Biochemist: The target is an HTH lysR-type domain-containing protein from Gammaproteobacteria: MKLQQLRYIWEVNRHNLNVSATAQSLFTSQPGISKQIRLLEDELGVEIFARSGKHLTRVTPAGQSIIDLAGQVLRLTDNIKQVAQGA

The starting minibinder has 93 residues: SRVRRQMQAQADFYNALRARVKAVQPDPAQAERDLDELDQIQLDFNEDVDDIDSGDDAAIRRLLRQAMDRHADFIRRHGDGDMQPALDEVRRL

Predicted starting complex, target first:
Amino acid sequence: MKLQQLRYIWEVNRHNLNVSATAQSLFTSQPGISKQIRLLEDELGVEIFARSGKHLTRVTPAGQSIIDLAGQVLRLTDNIKQVAQGA
Amino acid sequence: SRVRRQMQAQADFYNALRARVKAVQPDPAQAERDLDELDQIQLDFNEDVDDIDSGDDAAIRRLLRQAMDRHADFIRRHGDGDMQPALDEVRRL
Repeated sequence: MKLQQLRYIWEVNRHNLNVSATAQSLFTSQPGISKQIRLLEDELGVEIFARSGKHLTRVTPAGQSIIDLAGQVLRLTDNIKQVAQGA
Repeated sequence: SRVRRQMQAQADFYNALRARVKAVQPDPAQAERDLDELDQIQLDFNEDVDDIDSGDDAAIRRLLRQAMDRHADFIRRHGDGDMQPALDEVRRL
């Protein structure tokens, strides 16, 4: 599990499941984000987002809990960096 | 800002190279391996940028040069020399 994968699910949720807008915001590709999200879902054994074809339609119940935890992990990594800067 | 424009140009080049690889590789399995390598270059770059503190523009520009160097190596190894002029244009920014 990679921090960038947690960033991707967090940012996709913040962009209302618009993966293309998320990719543009994060200076990457929509297929690259979709692949990393699918790899994370495969590792965890659950879907985070429901799909219709290639489009994300909603956040699953498990997905909402995972995204909330991802936001906390990302905030804690920022806090670690801030402590190091203040030292 | 200049650094944000440079970041956008790098991302535009990565997306153009990605589309080119998909369009010209006739073997789907080889195309997927090539795209996986290219996507890893971009993932590594974005992870490194995410670690840069305080808007350190010089550090970001150094990472941009490193990413473009990896793209140049990718083009050379996969014989996609048609993309070299576009890569050179991004490097001039």

Where do they meet?

Structural biologist: The binder's first two helices cover a target loop carrying Phe27, Thr28 and Ser29, along with nearby helical residues such as Gln4, Arg7, Lys35 and Lys81. All structures and outcomes here are computed, and none has been measured.

Biochemist: The first candidate changes binder Met7 to Tyr. What happens?

Structural biologist: Met7, in helix 1, rests against target Phe27. The predicted effect is strongly negative. No reliable binding pose emerges, so I can only suggest that a rigid ring fits less easily than flexible methionine.

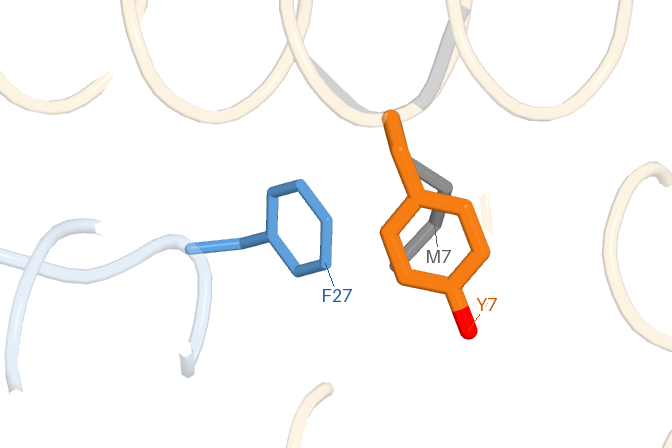
Met7 to Tyr beside target Phe27, with the old side chain gray, the new one orange and target residues blue. Dashes in these pictures mark polar contacts in a single prediction; the discussion ignores those that don't recur across predictions.

Biochemist: What about binder Arg18 to Glu?

Structural biologist: Arg18, further along helix 1, lies against target Pro31. The predicted effect is large and negative, leaving the binder's placement uncertain. Shortening the side chain or reversing its charge could be responsible.

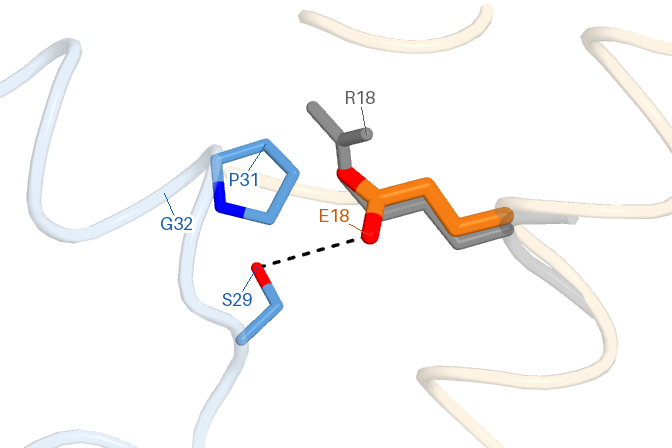
Arg18 to Glu near target Ser29, Pro31 and Gly32.

Biochemist: And Asp53 to Asn with Ala58 to Gln?

Structural biologist: Asp53, in a binder loop, hydrogen-bonds to target Gln85, while Ala58 in helix 3 has no stable target contact. The predicted effect is positive, and this becomes the baseline. Asn53 rests against Gln85, and Gln58 stays off the interface. Removing a charge at the rim may help, though neither edit is tested alone.

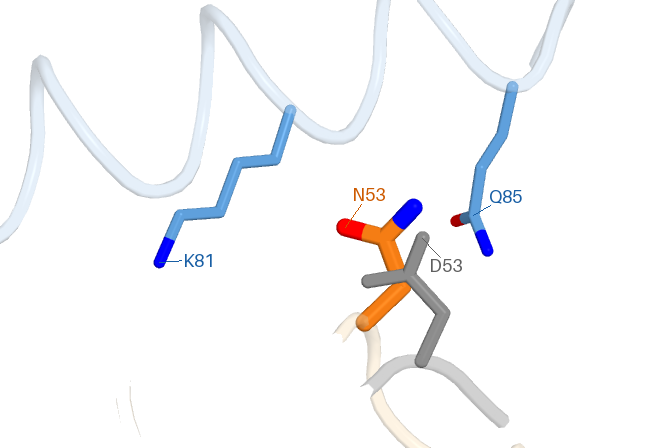
Asp53 to Asn near target Lys81 and Gln85.

Biochemist: Next are Asp50 to Glu and Asp51 to Phe, in binder helix 2.

Structural biologist: Asp50 forms a salt bridge with target Arg7, and its backbone hydrogen-bonds to target Lys81, which Asp51 only grazes. The pair has a strongly negative predicted effect. Both side chains grow, but there is no dependable pose to show what goes wrong.

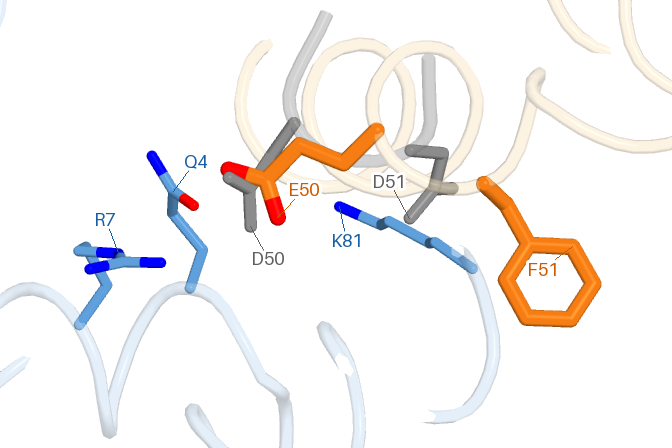
Asp50 to Glu and Asp51 to Phe, with target Gln4, Arg7 and Lys81.

Biochemist: How about binder Asn15 to Gly with Glu47 to Gln?

Structural biologist: Asn15 hydrogen-bonds to the backbone of target Thr28, and Glu47 touches target Gln4. The predicted effect is sharply negative, with no settled pose. Glycine removes the bonding side chain and can loosen a helix, but losing the charge at 47 may matter too.

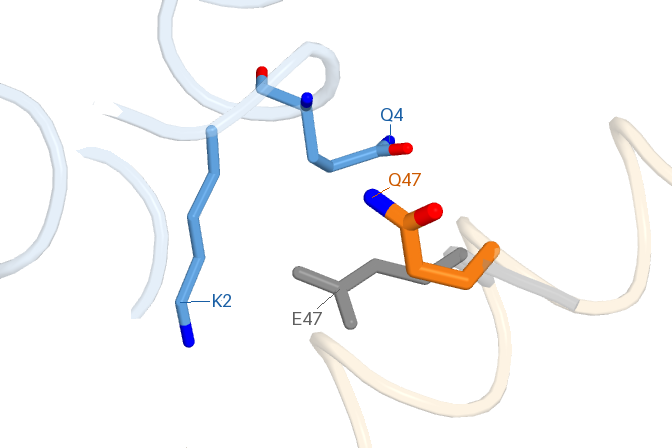
Glu47 to Gln, overlaid on the baseline's pose, with target Lys2 and Gln4.

Biochemist: What does binder Tyr14 to Gln do?

Structural biologist: Tyr14 lies across target Thr28 and Ser29 and hydrogen-bonds to the serine. Its replacement has a large negative predicted effect, and the complex is poorly defined. Glutamine can form hydrogen bonds, but probably cannot match tyrosine's reach and flat surface.

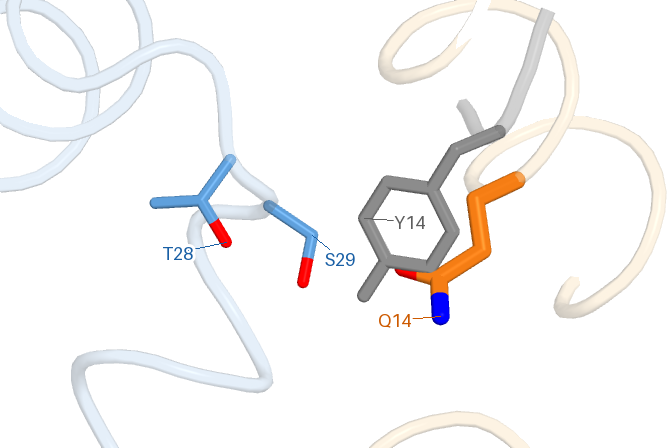
Tyr14 to Gln beside target Thr28 and Ser29.

Biochemist: Suppose the binder takes Asn15 to Gln, Asp50 to Glu and Met68 to Leu.

Structural biologist: Asn15 bonds to target Thr28, Asp50 to target Arg7 and Lys81, and Met68 is off the interface in helix 3. The predicted effect is negative. Those bonds survive, and Glu50 also leans on target Leu3 and Arg7. However, binder Leu43 rearranges its contacts, binder Arg4 leaves target Phe27, and binder Asp36 loses its salt bridge to target Lys35. The longer side chains may shift how the binder sits.

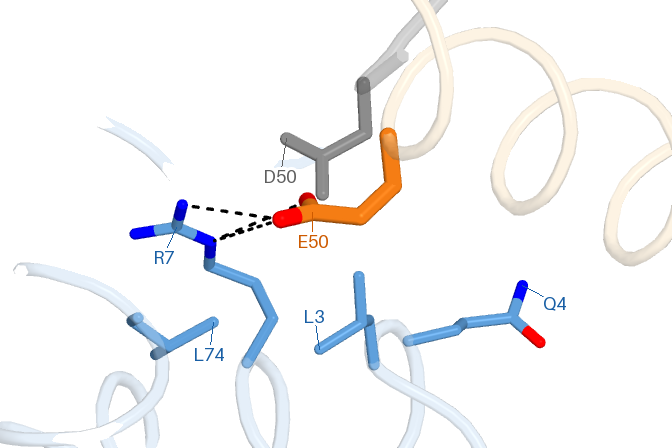
Asp50 to Glu with target Leu3, Gln4, Arg7 and Leu74.

Biochemist: And binder Tyr14 to Phe with Arg18 to Ile?

Structural biologist: The original pair covers target Thr28, Ser29 and Pro31. Here the predicted effect is strongly negative, without a trustworthy pose. Phenylalanine lacks the hydroxyl for bonding to Ser29, while isoleucine is shorter than arginine and uncharged. Either loss could matter.

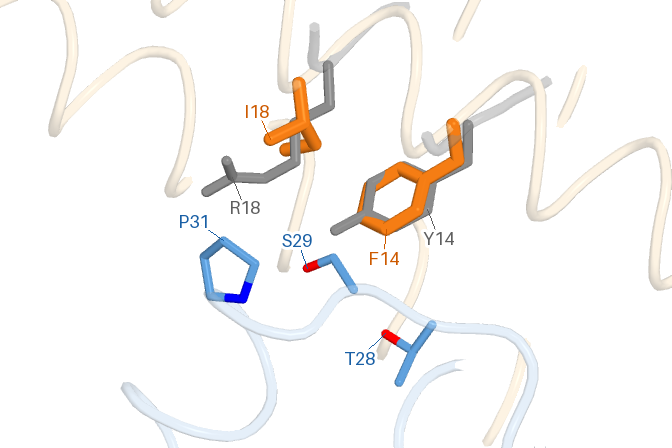
Tyr14 to Phe and Arg18 to Ile, with target Thr28, Ser29 and Pro31.

Biochemist: What about Arg4 to Ile, Gln8 to Phe and Tyr14 to Ser, all in binder helix 1?

Structural biologist: Arg4 and Gln8 touch target Phe27, and Tyr14 holds the next two loop residues. The predicted effect is heavily negative, and no clear arrangement emerges. Losing the tyrosine is a plausible cause, given its other replacements, but the accompanying edits may contribute.

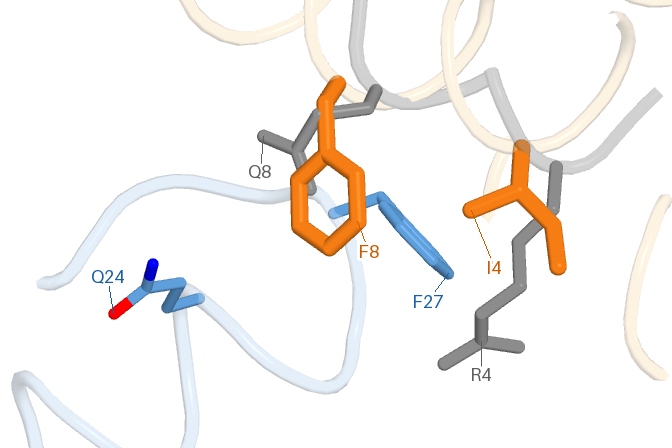
Gln8 to Phe and Arg4 to Ile near target Gln24 and Phe27.

Biochemist: What happens with binder Leu43 to Phe?

Structural biologist: Leu43, in helix 2, touches target Gln4. The predicted effect is positive, so Phe43 joins the baseline. Its ring keeps Gln4 and reaches target Lys2, Gln5, Tyr8 and Gln36. It probably fills space that leucine leaves open, lying against an aromatic neighbour and the carbon portions of polar side chains.

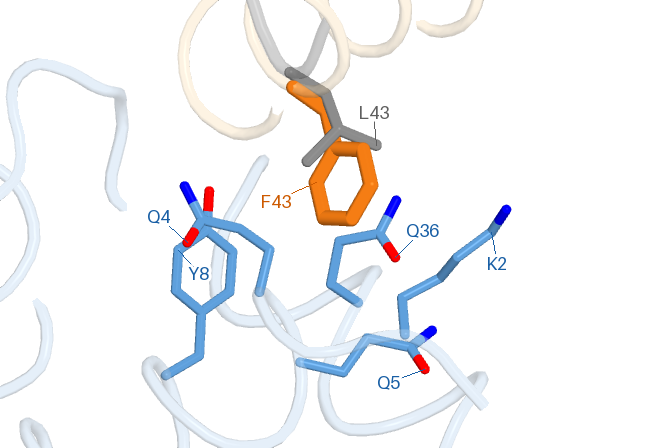
Leu43 to Phe among target Lys2, Gln4, Gln5, Tyr8 and Gln36.

Biochemist: Then come binder Ala11 to Gly, Phe43 to Leu and Gly81 to Asp.

Structural biologist: Ala11 touches target Phe27, Phe43 fills the patch just described, and Gly81 is off the interface in helix 4. Together they have a strongly negative predicted effect, with no reliable pose. Earlier designs dock with Leu43, so another edit probably contributes, perhaps by removing alanine's methyl group and weakening helix 1.

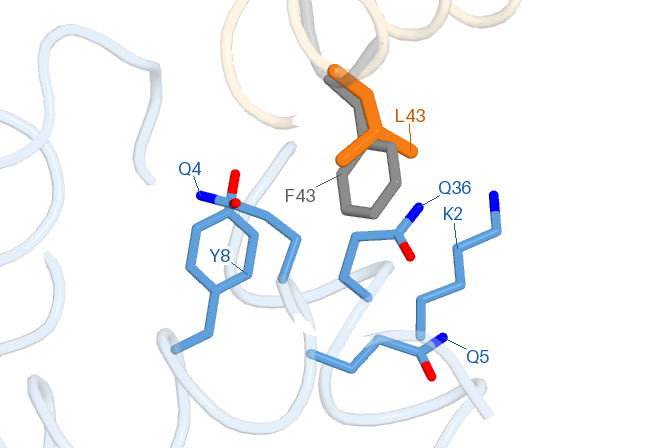
Phe43 to Leu among target Lys2, Gln4, Gln5, Tyr8 and Gln36.

Biochemist: And binder Ile52 to Val?

Structural biologist: This loop residue has no persistent target contact. The predicted effect is about neutral, and the baseline keeps isoleucine. Valine makes no lasting contact either, which may be why the trimming matters little.

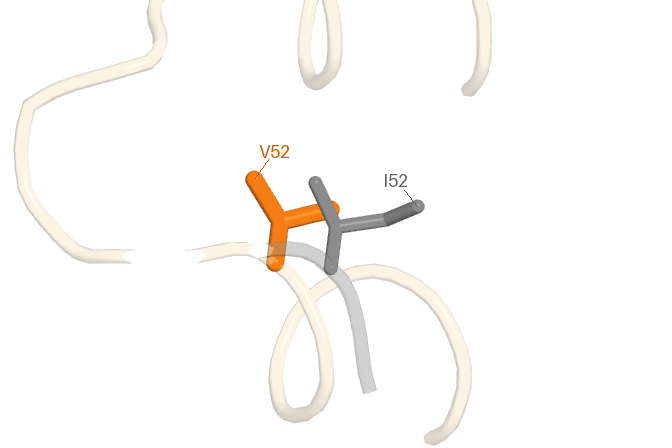
Ile52 to Val, with no target residue close enough to draw.

Biochemist: How do binder Gln8 to Tyr and Ala11 to Leu fare?

Structural biologist: Both original residues lie against target Phe27. The predicted effect is large and negative. Both replacements still touch it, Leu11 adds target Thr28, and binder Asn46 gains a bond to the backbone of target Leu26. But binder Arg4 loses Phe27, and binder Asn15 loses its bond to Thr28. The added bulk may wedge helix 1 out of position.

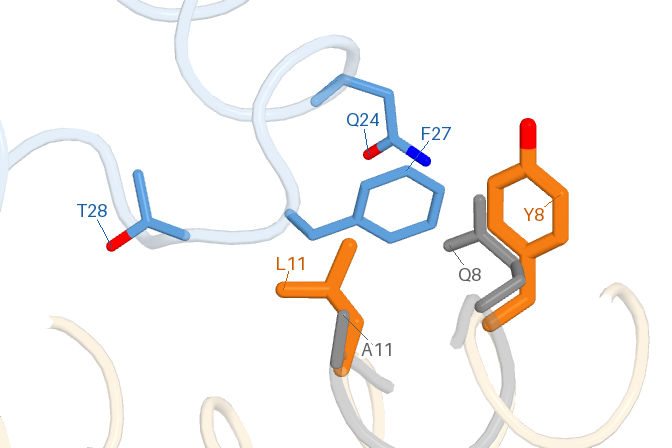
Ala11 to Leu and Gln8 to Tyr, with target Gln24, Phe27 and Thr28.

Biochemist: What about Asp39 to Glu and Gln40 to Ala, in binder helix 2?

Structural biologist: Asp39 brushes target Ser29 and Gly32, and Gln40 just reaches target Gln36. The predicted effect is negative. Ala40 loses contact, yet Glu39 meets Gly32, hydrogen-bonds to Gln36 and forms a salt bridge with target Lys35. These contacts don't explain the decline.

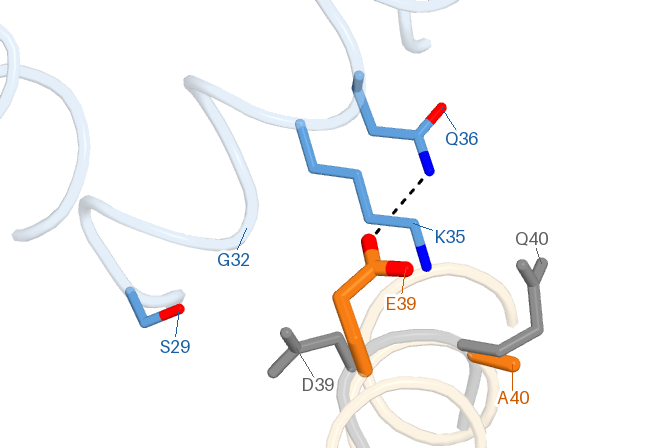
Asp39 to Glu and Gln40 to Ala, with target Ser29, Gly32, Lys35 and Gln36.

Biochemist: And binder Phe43 to Asp with Arg77 to Glu?

Structural biologist: Phe43 covers the patch around target Gln4 and Tyr8, while Arg77 is off the interface in helix 3. The predicted effect is strongly negative. Asp43 hydrogen-bonds to target Gln36 and, through its backbone, to Gln4, but the ring's packing is gone, and binder Gln42 leaves target Thr28. Burying a charge probably costs more than those bonds repay, although Glu77 may share the blame.

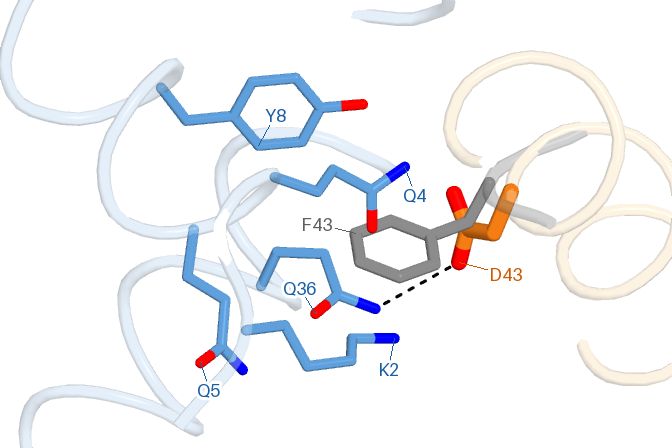
Phe43 to Asp among target Lys2, Gln4, Gln5, Tyr8 and Gln36.

Biochemist: Another candidate combines binder Asn46 to Leu, Ala72 to Gly and Val90 to Ile.

Structural biologist: Asn46 hydrogen-bonds to the backbone of target Phe27 and, through its own backbone, to target Gln4. The others, in helices 3 and 4, lack steady target contacts. The prediction is essentially unchanged, so the baseline stays. Leu46 rests on Phe27, while binder Gln8 and Gln42 lose their packing against the target loop. Hydrophobic contact may roughly offset the losses.

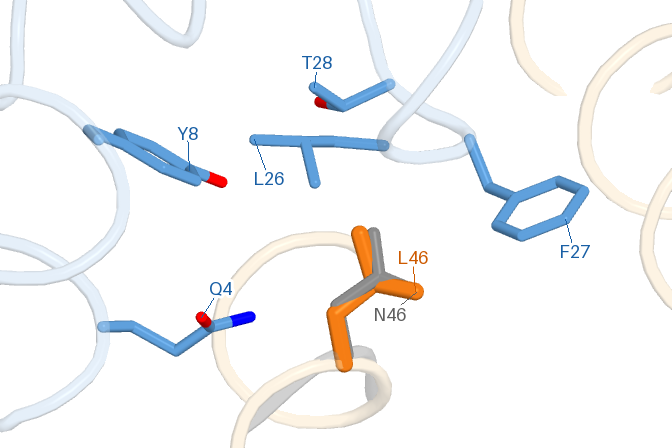
Asn46 to Leu with target Gln4, Tyr8, Leu26, Phe27 and Thr28.

Biochemist: What if binder Asn46 to Leu comes with Asp50 to Glu?

Structural biologist: Asn46 bonds to target Gln4 and Phe27, and Asp50 to target Arg7 and Lys81. The predicted effect is positive, and both edits enter the baseline. Leu46 nestles against target Gln4, Phe27 and Thr28. Glu50 keeps aspartate's bonds and reaches target Leu3. Binder Glu47 gains target Lys2 and a bond to Gln4's backbone, though binder Gln8 and Gln42 again lose packing. Since Glu50 also appears in two poorer candidates, its value probably depends on its neighbours.

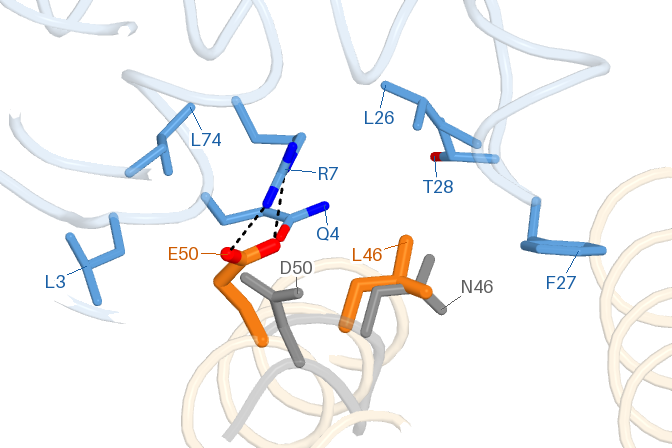
Asp50 to Glu and Asn46 to Leu, with target residues including Leu3, Gln4, Arg7 and Phe27.

Biochemist: How about binder Asp51 to Phe, Leu64 to Arg and His71 to Phe?

Structural biologist: Asp51 skims target Leu3 and Lys81, and the other two are off the interface in helix 3. This set has a positive predicted effect and is kept. Phe51 lies against Leu3. Binder Glu47 moves its packing from target Gln4 to Leu3 and bonds to the leucine's backbone, while binder Leu46 leaves target Thr28 and bonds through its backbone to Gln4. A ring plausibly suits leucine better than a carboxylate does, but the edits aren't separated, and Phe51 with Glu50 fares badly on an earlier baseline.

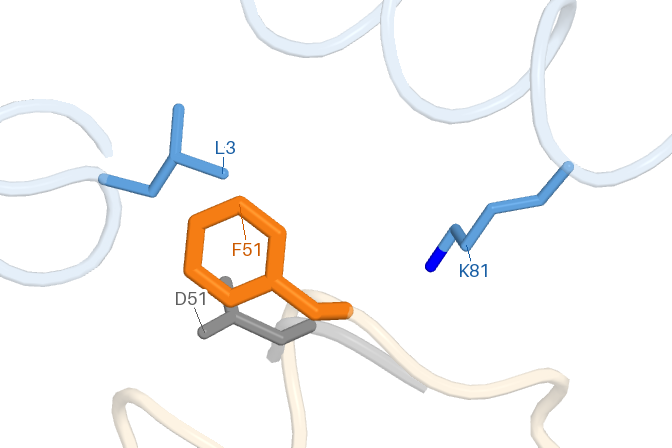
Asp51 to Phe beside target Leu3 and Lys81.

Biochemist: Which design is best overall?

Structural biologist: That one, with a confidently modelled interface and a large predicted improvement over the start. It carries Phe43, Leu46, Glu50, Phe51, Asn53, Gln58, Arg64 and Phe71: SRVRRQMQAQADFYNALRARVKAVQPDPAQAERDLDELDQIQFDFLEDVEFINSGDDQAIRRLRRQAMDRFADFIRRHGDGDMQPALDEVRRL

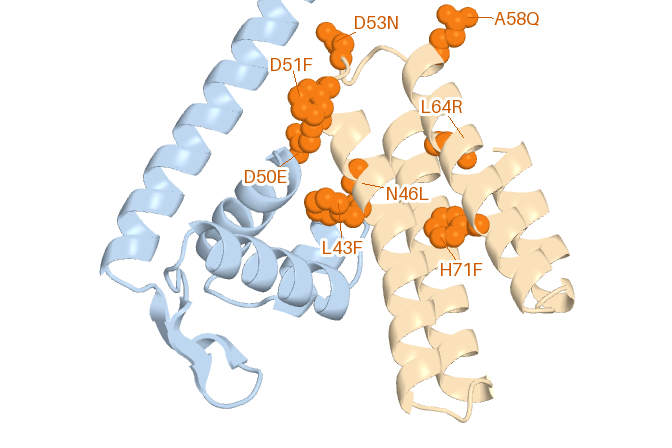
The whole final complex, with the target pale blue, the binder pale orange and side chains that differ from the start as orange spheres.

Biochemist: So what does this target want from a binder?

Structural biologist: On binder helix 1, the predictions favor keeping the original fit: flexible Met7 and small Ala11 against target Phe27, Tyr14 and Asn15 hydrogen-bonding to the target loop, and long, positive Arg18 against target Pro31.

On helix 2, they favor an aromatic ring at 43, the only gain traced to a single edit. With it in place, they favor hydrophobic Leu46 against target Phe27, acidic Glu50 paired with target Arg7, and Phe51 against target Leu3, in combination. They disfavor replacing binder Tyr14 and, less certainly, putting glycine or extra bulk on helix 1's contact face or an acid at 43. Added contacts alone don't ensure better predicted binding, especially when existing ones are displaced.